Q: The target is Ribonuclease VapC from Intrasporangiaceae, and the binder is a designed miniprotein of 63 residues. I want to go through a series of mutations, each tried on the best design so far. Which surface does the binder cover?
Target sequence: MIVLDASALVDVLVDAPTRLSIEEHLRSADEVLAPELLLIEAASALWRLQRGDLLTEADASEGVSALQRFPVTLVSHDLLLDHAWQLRHSHRITDAFYVALAAHLRVPLLTTDYRLARGVAGVSVISIA
Starting binder sequence: MKTREEEAEEFIEEAREYLKERGVPEEETEEIIEEALKVFEETGNVKEFKRRLFFLVLDLLRR

Modelled complex:
């Protein structure tokens, strides 16, 4: 099992140079999980890229279409909130949901965000650069 | 309650519709479905199958 951060999923959706390395880790996992907020954060990131002229409207829309079909197990936030709240002093609250999930399952967290990679105690982090 | 086979069939049908809307010939669609089904036959894991098919769809659309 592996927990997927939104930064890594966005790189897959936009065909970033990191995509093949991320795909390799996802392919070797029996299950891929994330908090429900994964969808919100990925969509927000695609919109920011479009507004910044880093994606065309067509590519951003295709990214959202692929996001809707991405096979991932979404975990309810109510199961994670207590643990995420305990992490609020060391992590952004949204990041804390991913860390809490990875810690609860005792599985790696896959990310391209170096800030998340540096600040995680007790969780194995796979950071793709 | 859905079986693993039913879940796989639904995802296959979604992939067929998705690729048809994008002008992909049926023959190419069925080829990647067959490739992904090898994962399902080998592992019995519908989640691994669905992720394999998802990535094959992306590769196909990016050619």

A: It covers a patch where nonpolar and charged residues of the target sit side by side. V12, L13 and D15 lie at one end, and R19, E23, L26 and R27 follow along a helix. Next come A29 and D30 in a loop, then E31 and V32 in a strand. A second helix offers E62, S65, A66 and R69, and leads into F70 and P71. The binder meets this patch with its first and third helices, plus N45 in a loop. All of this is modelled: the structures and the binding effects we discuss are computer predictions, and none has been measured.

Q: The first round pairs R22Q, on helix 1, with D59I, on helix 3. Following this pair, how does the binder compare with the working design in its binding to the target?

A: It is predicted to bind far worse, so the working design stays as it is. Binder R22 forms a salt bridge with target E62, and binder D59 forms one with target R19, although D59 also sits near the like-charged E23. Glutamine and isoleucine carry no charge, so neither salt bridge can survive. That probably contributes, but the model no longer places the binder reliably, and the pair can't tell us which change matters more.

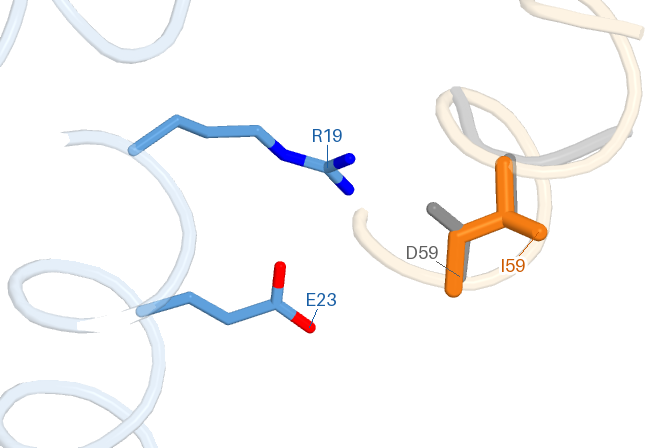
Binder mutation D59I near target R19 and E23, laid onto the earlier design's pose, with the old side chain gray, the new one orange and the target's residues blue. In every panel, a dashed line is a polar contact in that particular model; only those that persist from model to model count as bonds in the text.

Q: Consider R62F, near the end of helix 3. Does it raise, lower, or preserve binding to the target?

A: Lowers it, by a large margin in the prediction, and R62 stays. The arginine's side chain hydrogen-bonds to the backbone of target V12 and L13, and it packs against D15 while forming a salt bridge with it. It does this despite having the like-charged R19 close by. Phenylalanine is bulky but has no charge to offer D15, which is the likely reason for the loss. No dependable binding pose remains.

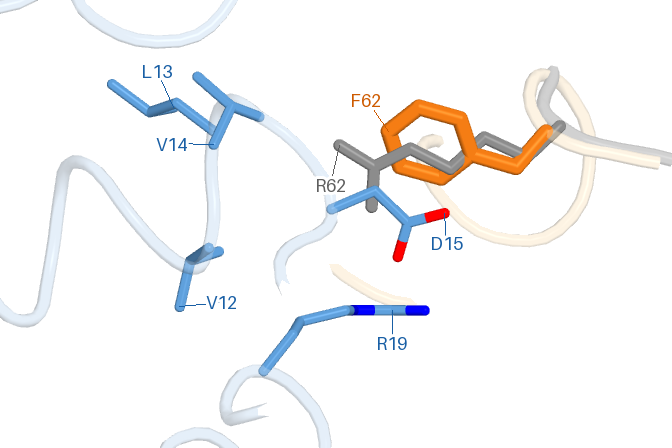
Binder mutation R62F near target V12, L13, V14, D15 and R19, laid onto the earlier design's pose.

Q: In what direction, if any, would L58D together with R62Y move binding to the target?

A: Downward, and far, according to the model; neither mutation is kept. L58 only grazes target V12 and A66, while R62 has the backbone hydrogen bonds and the D15 salt bridge just described. Tyrosine is polar but uncharged, so it can't replace that salt bridge. Aspartate also puts a charge beside two nonpolar residues. Either could hurt, and the round doesn't separate them.

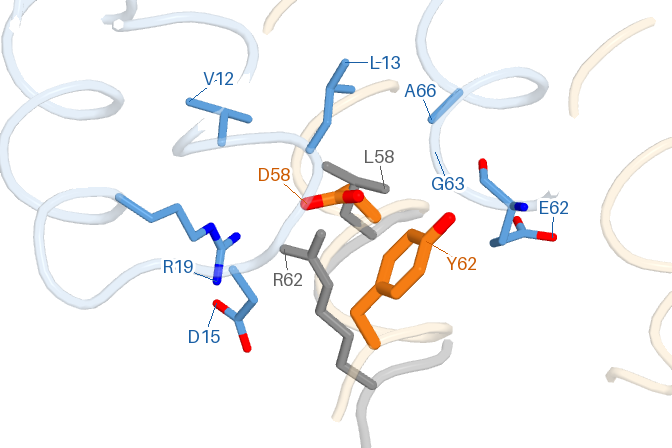
Binder mutations L58D and R62Y near target V12, L13, D15, R19, E62, G63 and A66, laid onto the earlier design's pose.

Q: What is the expected binding outcome of F55G with R62E?

A: Probably much diminished binding, so the working design is unchanged. F55, on helix 3, packs on target E23 and L26, and glycine has no side chain to do that. At position 62, glutamate reverses the charge facing D15, so attraction would likely become repulsion. Both changes look costly, but they come together and the predicted pose is unreliable, so the blame can't be divided.

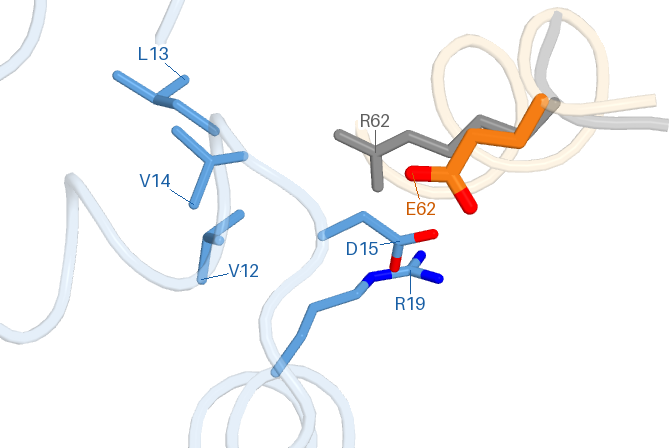
Binder mutation R62E near target V12, L13, V14, D15 and R19, laid onto the earlier design's pose.

Q: Can you tell me whether Y18H, on helix 1, improves or worsens binding to the target?

A: Worsens it, by a lot in the prediction, and Y18 remains. The tyrosine hydrogen-bonds to target E62 and packs on S65 and R69. Histidine is also an aromatic ring, but a smaller one without the hydroxyl group, so it may not manage both jobs. As this is a single mutation, the predicted loss belongs to it alone.

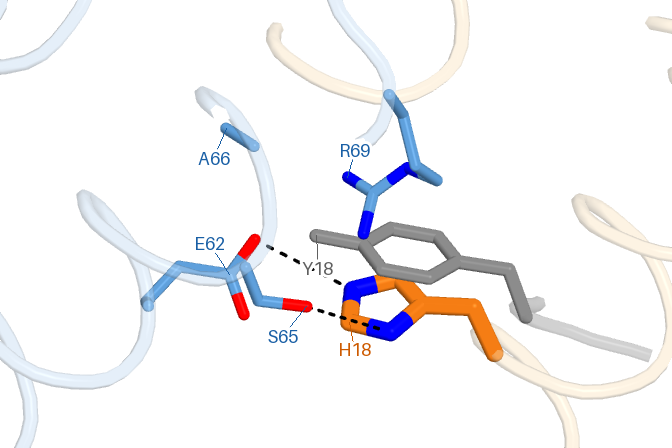
Binder mutation Y18H near target E62, S65, A66 and R69.

Q: The next round joins Y18F to R51K, on helix 3. Following these, how does the binder compare with the working design in its binding to the target?

A: The model has it binding far worse, and both original residues stay. Phenylalanine keeps tyrosine's ring but lacks the hydroxyl, so the hydrogen bond to E62 can't form. R51 hydrogen-bonds to the backbone of target L26 and A29 and packs on V32 and P71. Lysine keeps the positive charge, but its smaller end group may not reproduce those contacts. The two effects can't be told apart here.

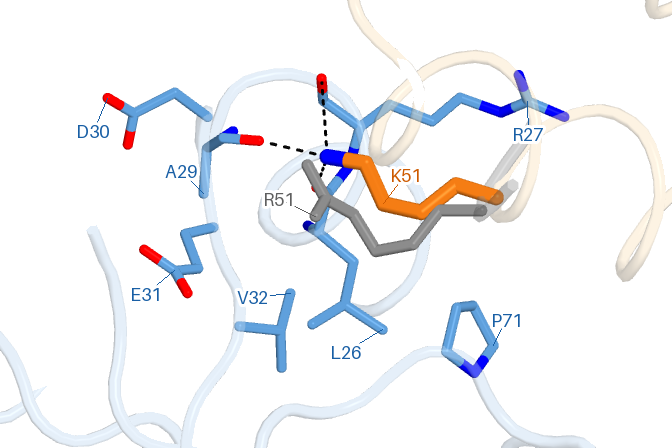
Binder mutation R51K near target L26, R27, A29, D30, E31, V32 and P71.

Q: Consider F55V. Does it raise, lower, or preserve binding to the target?

A: Lowers it, again by a large predicted margin, so F55 stays. Here position 55 is tested alone. Valine is nonpolar like phenylalanine but much smaller, so it probably can't fill the space against target E23 and L26. The model loses its confident placement of the binder, which suggests that size matters here as well as greasiness.

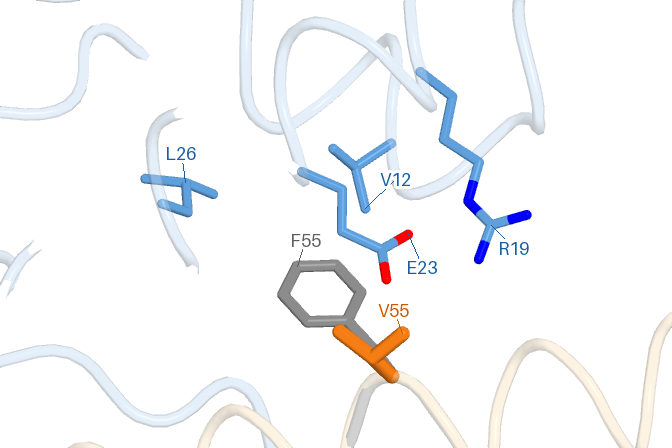
Binder mutation F55V near target V12, R19, E23 and L26, laid onto the earlier design's pose.

Q: In what direction, if any, would K50E, on helix 3, move binding to the target?

A: Upward, in the prediction, and E50 joins the working design. The contacts don't explain why. K50 packs on target P71, and E50 does the same. Meanwhile the neighbouring K47 loses both its packing and its salt bridge with target E31, which would normally count against the change.

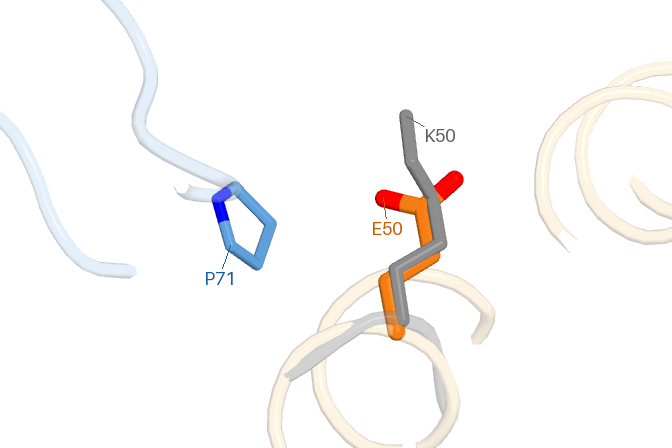
Binder mutation K50E near target P71.

Q: What is the expected binding outcome of E48N, also on helix 3?

A: Probably unchanged binding, so the working design keeps E48. That glutamate packs on target D30, and the asparagine only brushes R27, A29 and D30. E48 and D30 are both negative, so the original contact was probably a poor match, with little to lose when it weakens.

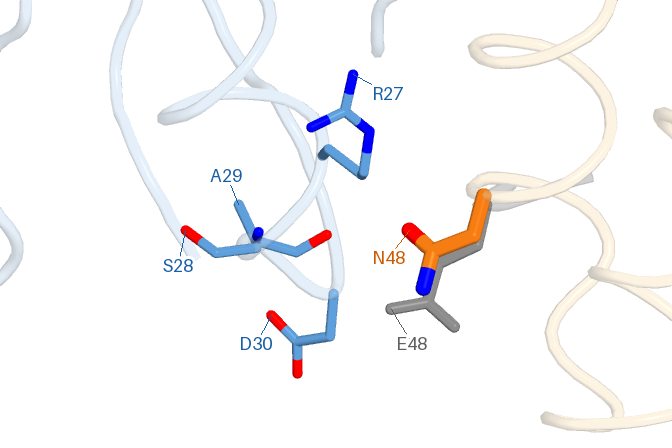
Binder mutation E48N near target R27, S28, A29 and D30.

Q: Can you tell me whether R51E with R62H improves or worsens binding to the target?

A: Worsens it, and heavily, by the model's reckoning; neither is adopted. Glutamate at 51 swaps a positive side chain for a negative one, where the arginine had bonded to the backbone of L26 and A29. Histidine at 62 is smaller than arginine and mostly uncharged at neutral pH, so it is probably a weaker partner for D15. With no trustworthy pose, the two can't be weighed separately.

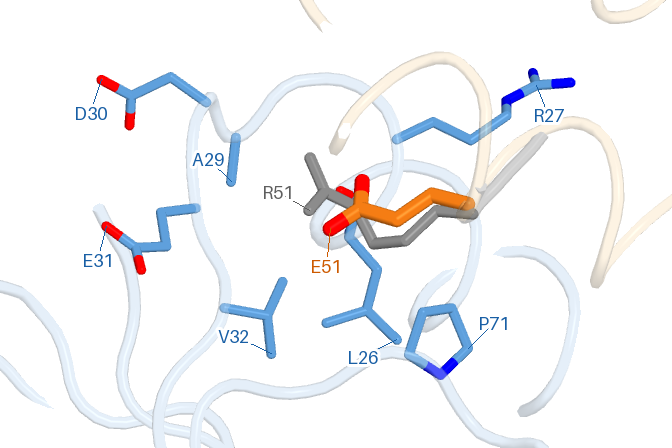
Binder mutation R51E near target L26, R27, A29, D30, E31, V32 and P71, laid onto the earlier design's pose.

Q: Position 51 comes up again, now as R51M, together with R52E beside it. Following these, how does the binder compare with the working design in its binding to the target?

A: It is predicted to bind better, and both mutations are carried forward. M51 gives up the arginine's backbone hydrogen bonds but packs on target L26, V32, F70 and P71, a largely nonpolar group that suits its long, greasy side chain. R52 sat near the like-charged R27, whereas E52 forms a salt bridge with it. In addition, K47 packs on E31 again and F55 now touches R27. Both swaps make chemical sense, but the gain belongs to the pair.

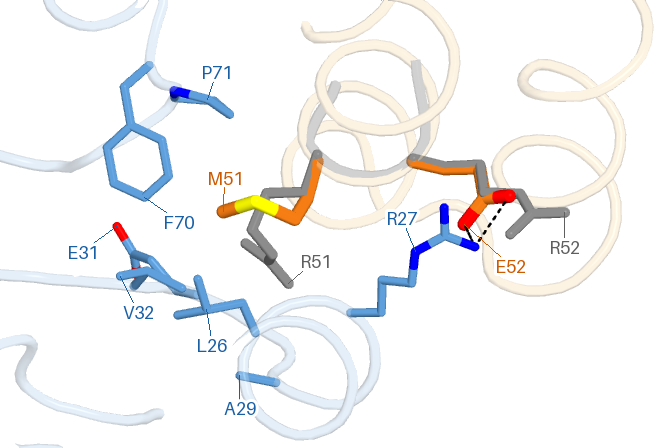
Binder mutations R51M and R52E near target L26, R27, A29, E31, V32, F70 and P71.

Q: Consider M1H, at the very start of the chain. Does it raise, lower, or preserve binding to the target?

A: Preserves it, as far as the model can tell, and M1 stays. Neither the methionine nor the histidine makes any steady contact with the target, so a neutral result is what one would expect.

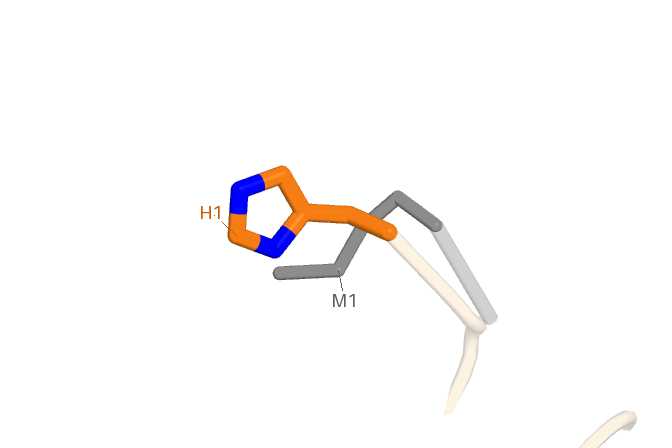
Binder mutation M1H, with no target residue close enough to be drawn.

Q: In what direction, if any, would M51I with F54H, both on helix 3, move binding to the target?

A: Downward, and far, in the prediction, so M51 and F54 both remain. F54 packs on target A66, R69, F70 and P71, and histidine is a smaller, more polar ring for that mostly nonpolar spot. Isoleucine is as greasy as methionine but shorter and branched, so it may not reach the same neighbours. The binder's position becomes uncertain, and the round can't say which change does the damage.

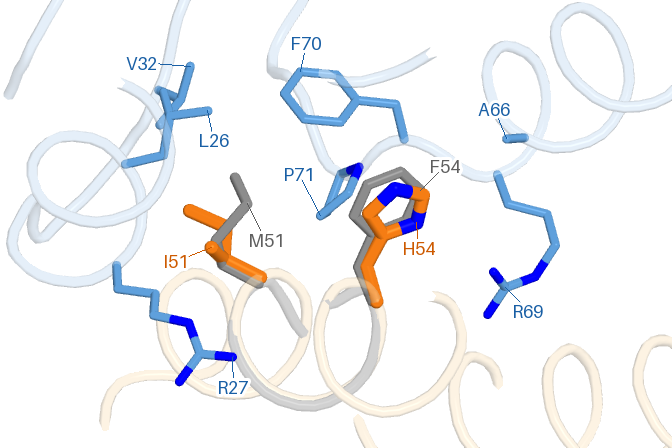
Binder mutations M51I and F54H near target L26, R27, V32, A66, R69, F70 and P71, laid onto the earlier design's pose.

Q: What is the expected binding outcome of E48R with E50K, which puts the original lysine back at 50?

A: Probably improved binding, and the working design takes both. R48 packs on target S28, A29 and D30 and forms a salt bridge with D30, where E48 had set one negative charge against another. K50 packs on P71, just as E50 did. The visible new contacts are therefore all at position 48, which makes it the likelier source of the gain, though the mutations weren't tried apart.

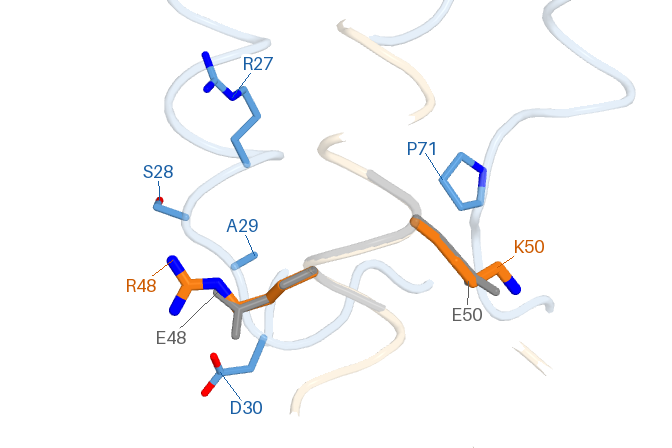
Binder mutations E48R and E50K near target R27, S28, A29, D30 and P71.

Q: Can you tell me whether L58M with R62K improves or worsens binding to the target?

A: Neither; the prediction looks neutral, and the working design is kept. K62 loses the arginine's hydrogen bonds to the backbone of V12 and L13 but keeps the salt bridge with D15. M58 packs on V12, which L58 merely skimmed. Holding on to the positive charge at 62 probably limits the harm, and the new methionine contact may help offset the rest.

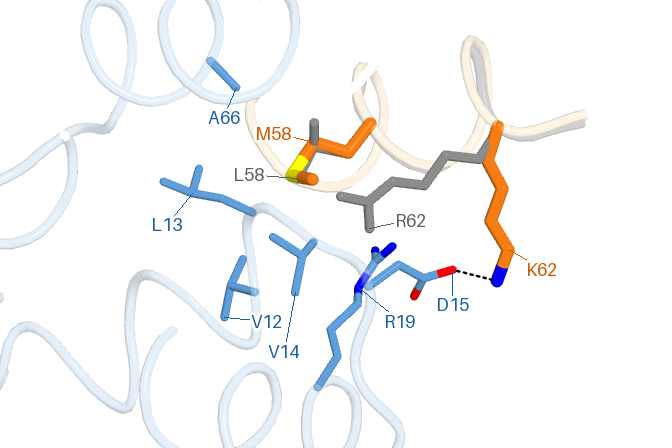
Binder mutations L58M and R62K near target V12, L13, V14, D15, R19 and A66.

Q: The next round places two tyrosines on helix 3, R48Y and E52Y. Following these, how does the binder compare with the working design in its binding to the target?

A: It is predicted to bind worse, though without the collapse seen in some other rounds, and neither is kept. Y48 packs on target R27, S28, A29 and D30 and hydrogen-bonds to the backbone of S28, while Y52 packs on R27. However, the salt bridges from R48 to D30 and from E52 to R27 both vanish, and binder N45 loses its hydrogen bond to the backbone of D30. The added packing apparently doesn't make up for those polar losses.

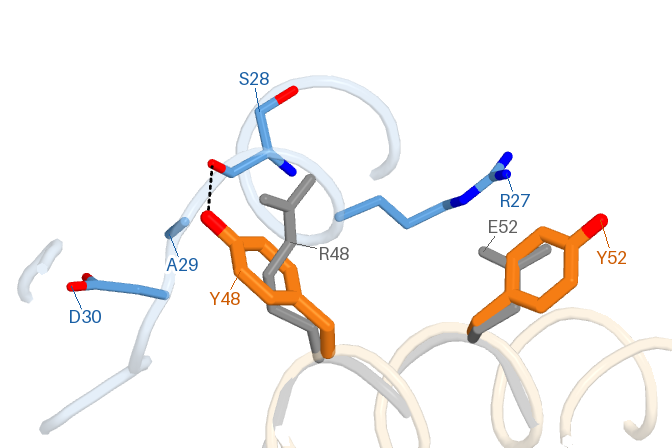
Binder mutations R48Y and E52Y near target R27, S28, A29 and D30.

Q: Consider E14S, on helix 1. Does it raise, lower, or preserve binding to the target?

A: Preserves it, in the prediction, so E14 stays. In the working design, E14 hydrogen-bonds to target R69 through its own backbone. The serine also hydrogen-bonds to R69, but through its side chain. With one link to R69 replaced by another, a neutral result is reasonable.

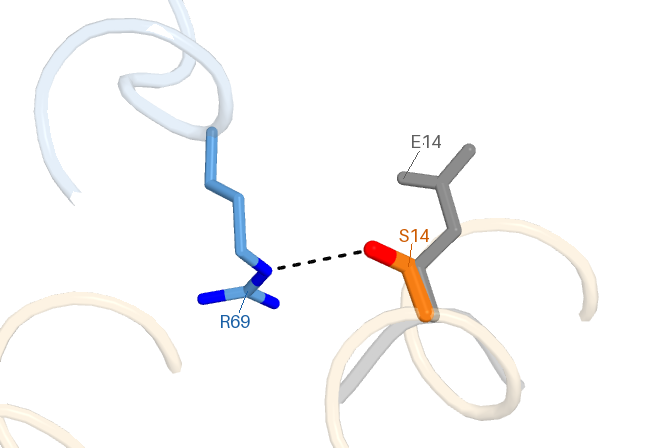
Binder mutation E14S near target R69.

Q: Which design is the overall best, and how does it differ from the start?

A: It is the working design set by E48R with E50K. It differs from the start by E48R, R51M and R52E, since position 50 is lysine again. It is predicted to bind far better than the starting design, and the model places it on the target with confidence.
Final binder sequence: MKTREEEAEEFIEEAREYLKERGVPEEETEEIIEEALKVFEETGNVKRFKMELFFLVLDLLRR

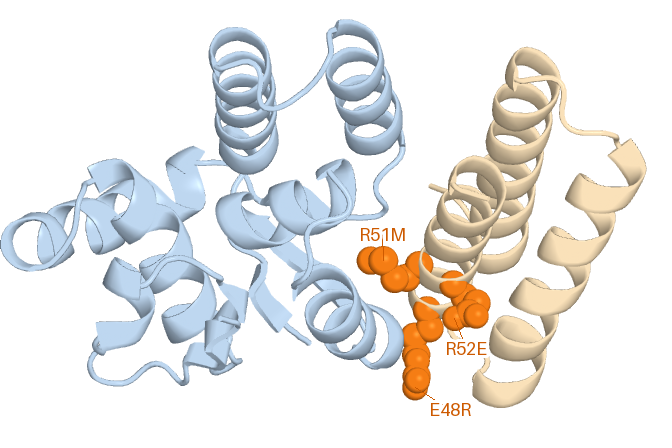
The whole final complex, with the target in pale blue, the binder in pale orange and the side chains that differ from the start as orange spheres.

Q: What, then, does this target want from a binder?

A: The predictions favor large nonpolar side chains in the middle of helix 3. Position 55 wants a full-sized aromatic, since valine alone is predicted to be very costly. F54 covers A66, F70 and P71, and its one replacement, histidine, fails alongside M51I. Position 51 seems to suit a long, flexible, nonpolar side chain such as methionine. Lysine, glutamate and isoleucine all do badly there, though each was tried with a second mutation.

Around that core, the predictions favor charges opposite to the target's. Position 62 wants a positive charge for D15: arginine is the safe choice, and lysine is tolerated alongside L58M. Arginine at 48 suits D30, and glutamate at 52 suits R27, though both gains arrived in pairs. On helix 1, Y18 looks hard to replace, and R22 pairs with E62, though its only test was shared with D59I.

What to avoid is a small or polar residue in place of the central aromatics, an uncharged or negative one facing D15, and a like charge facing D30 or R27. Positions 1 and 14 look tolerant of the changes tried. Position 50 accepts lysine or glutamate, and its contacts don't show which is better.